Target, a putative pterin-4-alpha-carbinolamine dehydratase (possibly one domain of it): MRDRNIRVKERIKKYLKHHINMGESYRKLDNDEINIELSKLSNWELDNDRIRKTFEFKDFGDAFAFMTRMAIEVERINHHPEWFNVYNKIKVELTTHDVGGLSMYDFKLAKIMDDFEKVFL

Starting binder, a 91-residue miniprotein: PTFKELRAFYKQAKSILDAGGEKAAEEGIVDLVSFVKANGLEELFEPLAIKFVKKLDKAESEKEIRDAVSDLVDKFVEKYGRVLALEKAAQ

Structure prediction before any mutation:
Amino acid sequence: MRDRNIRVKERIKKYLKHHINMGESYRKLDNDEINIELSKLSNWELDNDRIRKTFEFKDFGDAFAFMTRMAIEVERINHHPEWFNVYNKIKVELTTHDVGGLSMYDFKLAKIMDDFEKVFL
Amino acid sequence: PTFKELRAFYKQAKSILDAGGEKAAEEGIVDLVSFVKANGLEELFEPLAIKFVKKLDKAESEKEIRDAVSDLVDKFVEKYGRVLALEKAAQ
């Protein structure tokens, strides 16, 4: 019974690892990795365990449209920004609390945000 | 997939897990992963799968293993249902 349950759990974990890229994205990045990923972004600033960018749009309508479009992607990757909107500006901060720093999810979301910003330019 | 397809997946997965048996947990995982991959939902699923493995590691009985898989199915369906609702609202 106990040995059977251990084997079932091991088979399930092996199956998941084979079909899903588990653990590669949900870990704390080191400084070299952060610098590489940060170099791929537009106007993001590193501050210890966070990256930050202030987005500025023509008006509130565009800023809210940006946030609305981002909400779909945020939910698809299950990774949520800290953001603050005043009229046409959105201050965004990204971090991964569970790892105590930055993970690839922070940089994936930042890249998506940069891409969506271009739609409004 | 549509809400109808998601609901059909959910009903089938819960039926397998509720029926029990020595393969129920593994079959539930295979069905879930198959649905995830068929619909390109790996990024949505990965964080849920990571948390599931932690819960699975703590499971000691067959029922606890099935319950962990059932919880994973519930969380996936909830998250993807939310994505579908947002997509519909944005049309």
């Amino acid at each position: 019974m106990r040995d059977r349950n251990i084997r079932v759990k091991e088979r399930i974990k092996k199956y998941l690892k084979h079909h899903i890229n588990m653990g590669e994205s949900y870990r704390k990045l080191d400084n070299d990795e952060i610098n590489i990923e940060l170099s791929k972004l537009s106007n993001w600033e590193l501050d210890n365990d966070r990256i930050r960018k202030t987005f500025e749009f023509k008006d509130f309508g565009d800023a809210f449209a940006f946030m609305t479009r981002m909400a779909i992607e945020v939910e698809r990757i299950n990774h949520h920004p800290e953001w603050f909107n005043v009229y046409n500006k959105i201050k965004v901060e990204l971090t991964t609390h569970d790892v105590g720093g930055l993970s690839m999810y922070d940089f994936k979301l930042a890249k998506i945000m940069d891409d969506f910003e271009k739609v409004f330019l | 997939p549509t809400f109808k397809e998601l609901r059909a997946f959910y009903k089938q997965a819960k039926s397998i897990l509720d029926a029990g048996g020595e393969k129920a947990a593994e079959e539930g995982i295979v069905d879930l992963v198959s649905f995830v991959k068929a619909n390109g939902l790996e990024e949505l699923f990965e964080p849920l799968a990571i948390k599931f493995v932690k819960k699975l590691d703590k499971a000691e009985s067959e029922k606890e293993i099935r319950d962990a898989v059932s919880d994973l199915v519930d969380k996936f369906v909830e998250k993807y249902g939310r994505v579908l609702a947002l997509e519909k609202a944005a049309q």

The site was largely helical. One part offered the target's hydrophobic V8, I12, Y15, L16, I20 and M22, bordered by the basic K9, R11 and K13, and was covered by the binder's second and third helices. The other ran from the target's I72 through E75 and R76 to N78 and met mainly the fourth helix, with the target's Y105 lying against the third. All structures and effects on binding described here, however reasonable they look, were computed and not measured. Each variant carried one swap in the binder and was compared with the parent sequence, the best design up to that point.

The first variant, R82K, left computed binding essentially unchanged. The arginine had formed a salt bridge with the target's E75, whereas the lysine found no lasting partner, and a few packing contacts elsewhere also lapsed. That salt bridge apparently contributed little, and the parent sequence was kept.

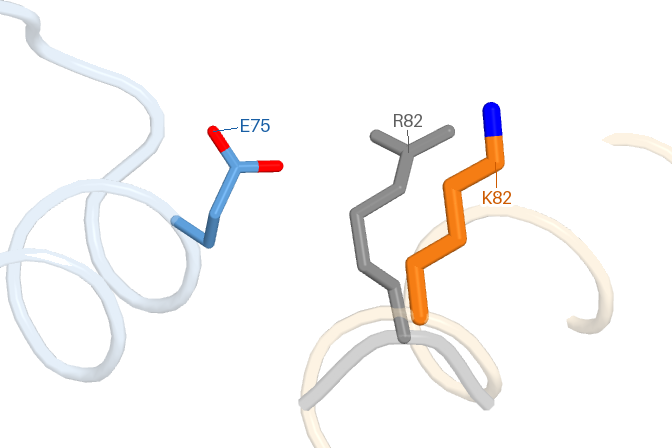
R82K beside the target's E75, with the old side chain in gray, the new one in orange and target residues in blue. In every panel, a dashed line is a polar contact in that particular model; the text follows the consensus of the predictions, so the two can differ.

I65Y came out level in the prediction and was not adopted. Isoleucine had rested against the target's N5 and K9. Tyrosine kept both, reached V8 and hydrogen-bonded to the backbone of N5, but the binder's E60 lost its own bond to N5. The gains and the loss may have cancelled.

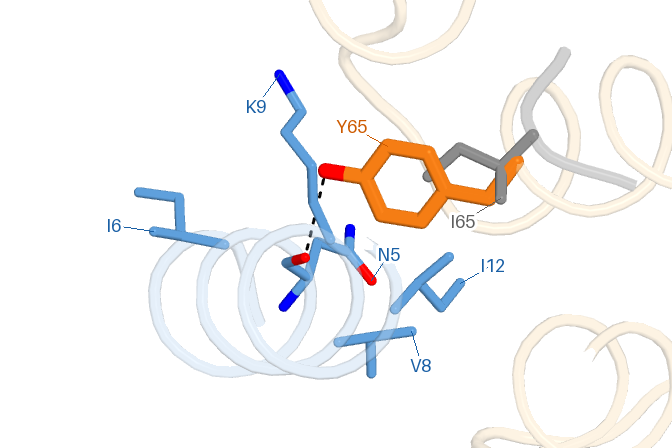
I65Y with the target's N5, V8, K9 and I12.

L41S was neither a better nor a poorer predicted binder. The leucine, in the third helix, had only grazed the target's R76, and the smaller, polar serine made no consistent contact. There had probably been little to lose, and leucine stayed.

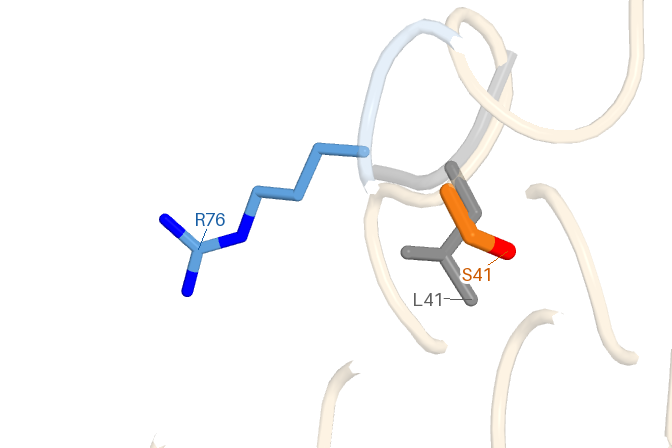
L41S near the target's R76.

With A59L, computed binding held steady. This loop residue hydrogen-bonded to the target's K9 through its backbone, which leucine did just as alanine had. The larger side chain found nothing on the target to cover, and the binder's L56 lost its backbone bond to K9. The swap was dropped.

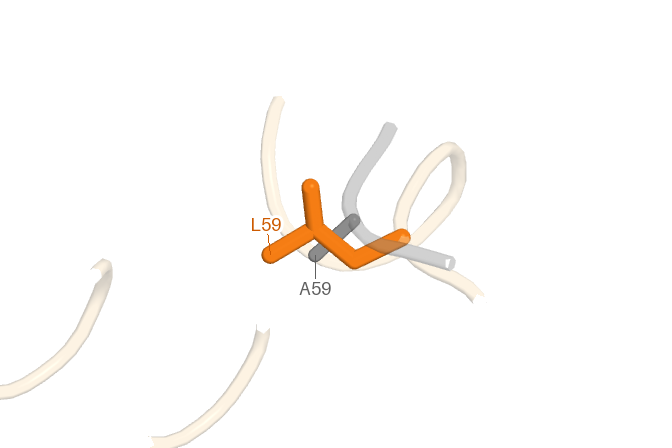
A59L, with no target residue near enough to be drawn.

A85D was predicted to bind much as the parent sequence did, and was set aside. Neither alanine nor aspartate at this fourth-helix position engaged the target, so the added charge had no partner there.

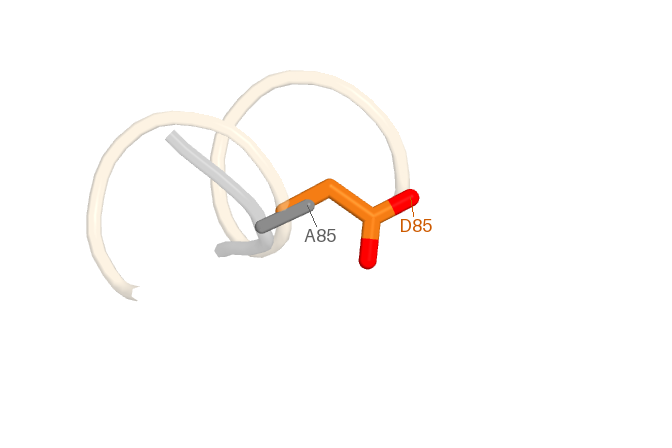
A85D, with no target residue within drawing range.

E22D made no appreciable difference to predicted binding. The loop glutamate had only brushed the target's R4, while the shorter aspartate formed a salt bridge with it. Ion pairs at the rim of an interface compete with water, which may be why this one earned nothing. Glutamate was retained.

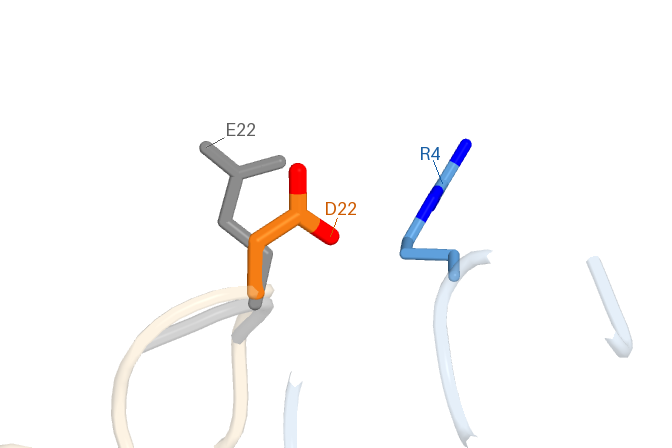
E22D and the target's R4.

The prediction put I50A on a par with the parent sequence. Isoleucine in the third helix had leaned on the target's Y26, and alanine gave that up for a faint contact with M22. The lost packing seemed dispensable in this setting, though the swap was not carried forward.

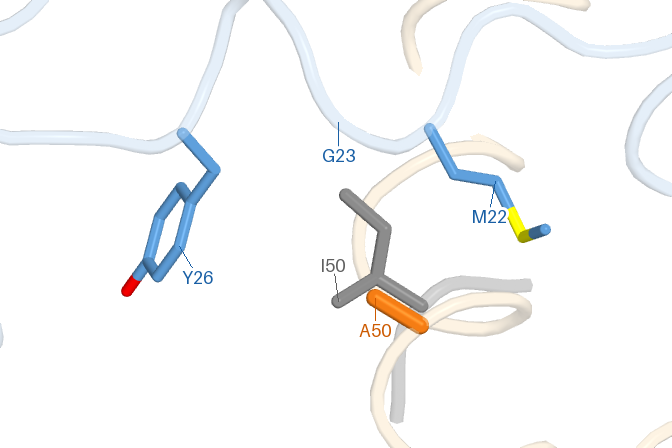
I50A with the target's M22, G23 and Y26.

I29W was predicted neither to improve nor to impair binding. Isoleucine in the second helix had sat against the target's I12 and Y15, and tryptophan added L16. However, the binder's F45 and F52 both lost contact with L16 as neighbouring contacts rearranged. The large ring seemed to take over surface that was already covered, and isoleucine remained.

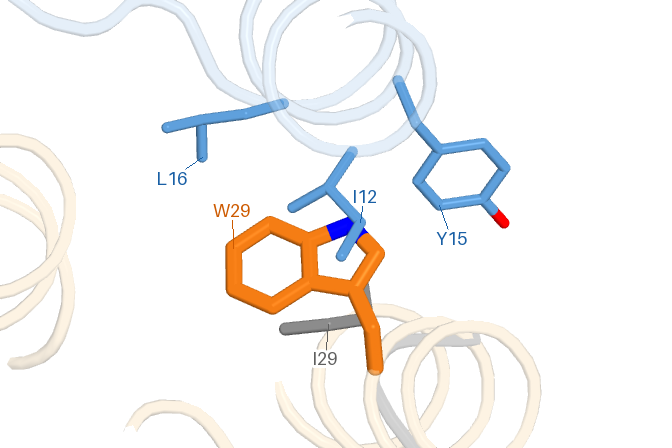
I29W against the target's I12, Y15 and L16.

For I65R, computed binding again stayed where it was. Arginine hydrogen-bonded to the target's N5 and touched V8, but gave up the isoleucine's contact with K9. Nearby, the binder's A59 gained a backbone bond to N5, while E60 and L56 lost theirs to N5 and K9. Position 65 thus appeared to accept aliphatic, aromatic and charged side chains alike, and it was left as isoleucine.

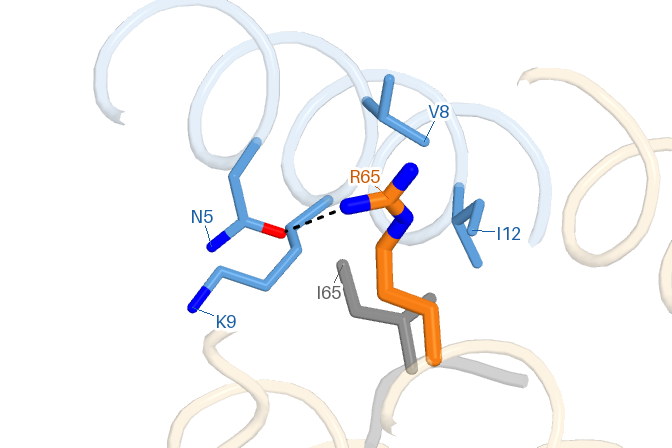
I65R with the target's N5, V8, K9 and I12.

A38K finished even with the parent sequence in the prediction and was not kept. Alanine at this second-helix position had no regular contact with the target, and the longer lysine found none either.

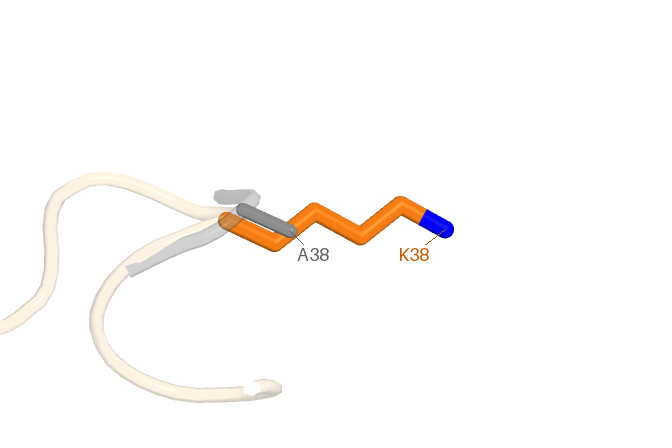
A38K, with no target residue close enough to show.

K79Q was predicted to bind more tightly and became the parent sequence. Lysine in the fourth helix had made a salt bridge with the target's E75 and a hydrogen bond to N78. Glutamine still lay against N78, but now hydrogen-bonded to both the side chain and the backbone of E75. A neutral amide can donate and accept hydrogen bonds and costs less to remove from water than a charged amine, which may have suited this spot. Elsewhere, the binder's K51 gained a salt bridge with the target's D98 and its V33 reached the target's I20, so the benefit need not have been purely local.

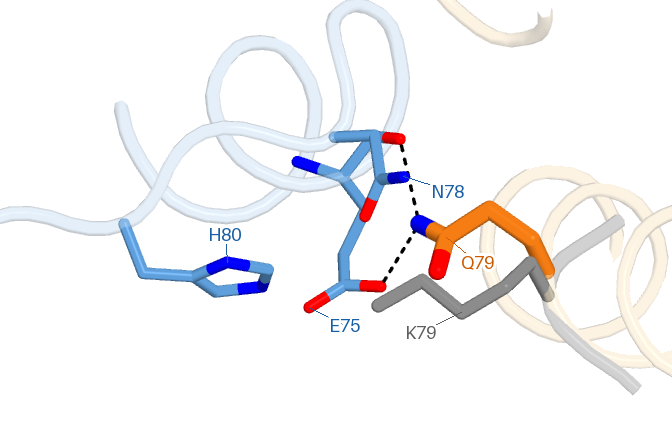
K79Q with the target's E75, N78 and H80.

E43P came out behind in the prediction and was discarded. In the new parent sequence, this third-helix glutamate lay against the target's Y105 and K108, with a backbone hydrogen bond to the former and a salt bridge to the latter. Proline, which has neither a charge nor a backbone NH, only skimmed them. The binder's E46 also lost its hold on the target's G23 and Y26, and a new backbone bond between the binder's L44 and the target's R76 evidently did not compensate. Lost contacts, a constrained backbone or both could have been responsible.

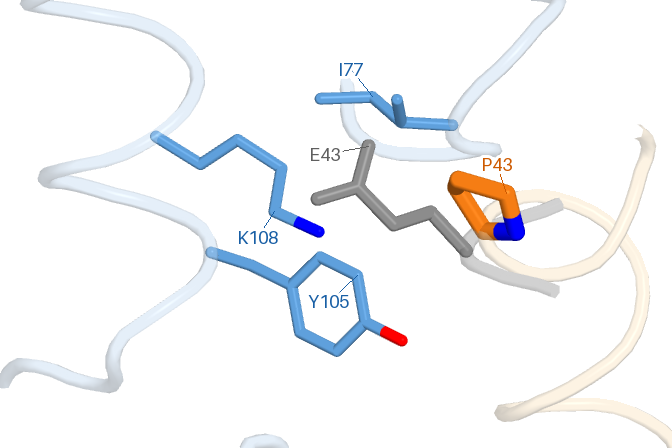
E43P with the target's I77, Y105 and K108.

E22D, tried on the parent sequence containing Q79, left predicted binding unmoved. Here the glutamate already formed a salt bridge with the target's R4, and aspartate preserved it while adding some packing. Either acid seemed to serve, and glutamate stayed.

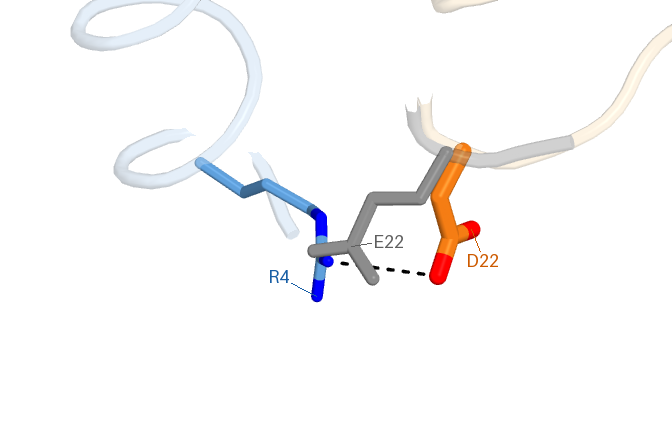
E22D beside the target's R4.

D31V was an equally good predicted binder and was passed over. Although it followed the binder's V30, which touched the target's Y15, position 31 did not engage the target as either aspartate or valine. The new hydrophobic group had no target surface to bury.

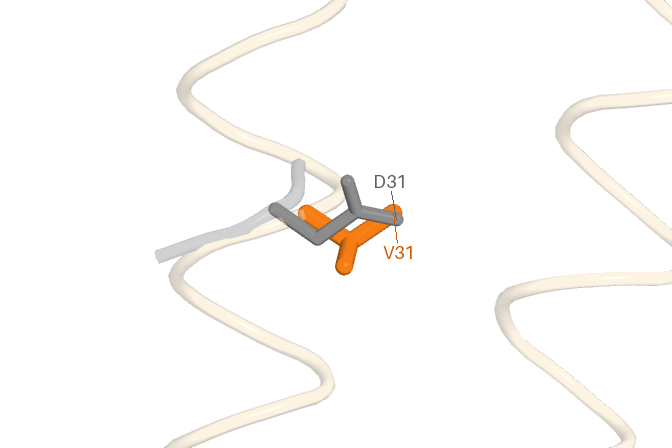
D31V, with no target residue in range to be drawn.

With E46V, computed binding went up, and this variant became the parent sequence. The third-helix glutamate had touched the target's M22 and Y26 while hydrogen-bonding to Y105 and to the backbone of G23, E24 and Y26. Valine gave up all those bonds and kept only the packing against M22 and Y26. A plausible reading is that the bonds had not repaid the cost of taking a carboxylate out of water, whereas a compact nonpolar group fitted the methionine and the aromatic ring without that penalty.

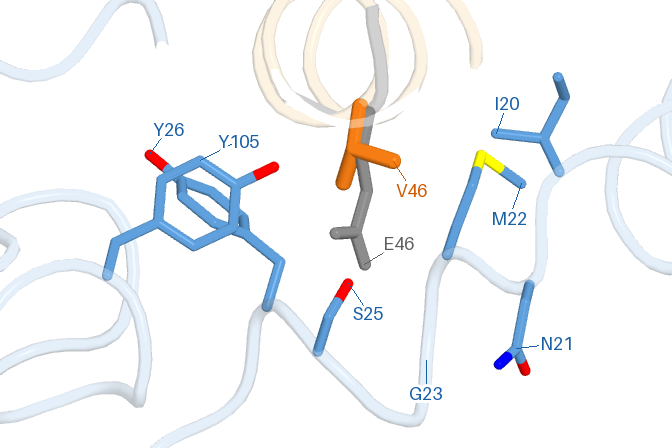
E46V with the target's M22, G23, Y26 and Y105.

R82K, now made alongside Q79 and V46, produced no clear shift in predicted binding. Lysine rested against the target's E75 without reproducing the arginine's salt bridge, again suggesting that this ion pair mattered little. Arginine was kept.

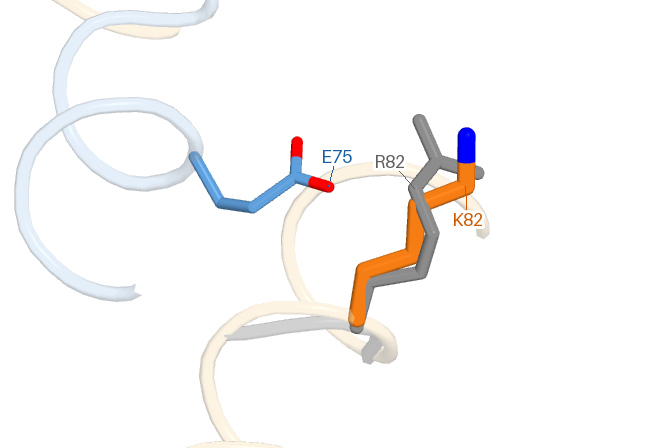
R82K next to the target's E75.

The best design overall carried E46V+K79Q. It was a far better predicted binder than the starting sequence, and its interface was modelled with confidence.

Final binder: PTFKELRAFYKQAKSILDAGGEKAAEEGIVDLVSFVKANGLEELFVPLAIKFVKKLDKAESEKEIRDAVSDLVDKFVEQYGRVLALEKAAQ

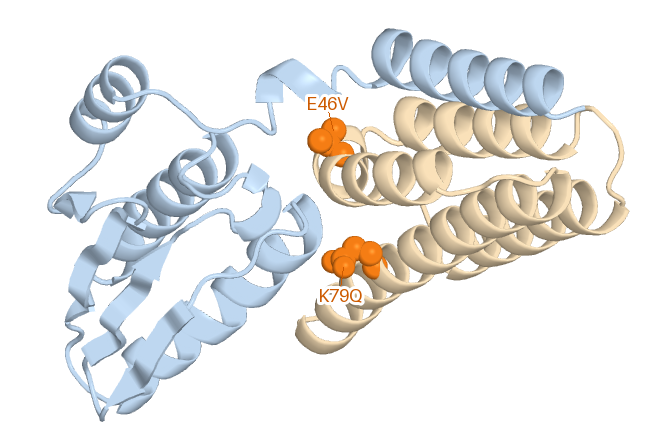
The final complex, with the target in pale blue, the binder in pale orange and the side chains changed by E46V+K79Q as orange spheres.

The predictions favored a binder that covered the target's hydrophobic stretch from I12 to Y26 with nonpolar side chains, here I29, V30, V33, F45, V46, F52, V53 and L56, while V83 and L86 covered the helix around the target's E75. Most of these were never varied, so their importance was inferred from the modelled contacts. The direct comparisons favored a compact hydrophobic residue over an acid at position 46, facing the target's M22 and Y26, and a neutral amide over lysine at position 79, facing its E75 and N78. They also favored keeping glutamate at position 43, by the target's Y105 and K108, where proline was the substitution to avoid. Extra bulk at 29, 59 or 65, a new salt bridge at 22 and swaps away from the contact surface brought no predicted gain. The character of a side chain at a close contact appeared to matter more than how many polar bonds it made.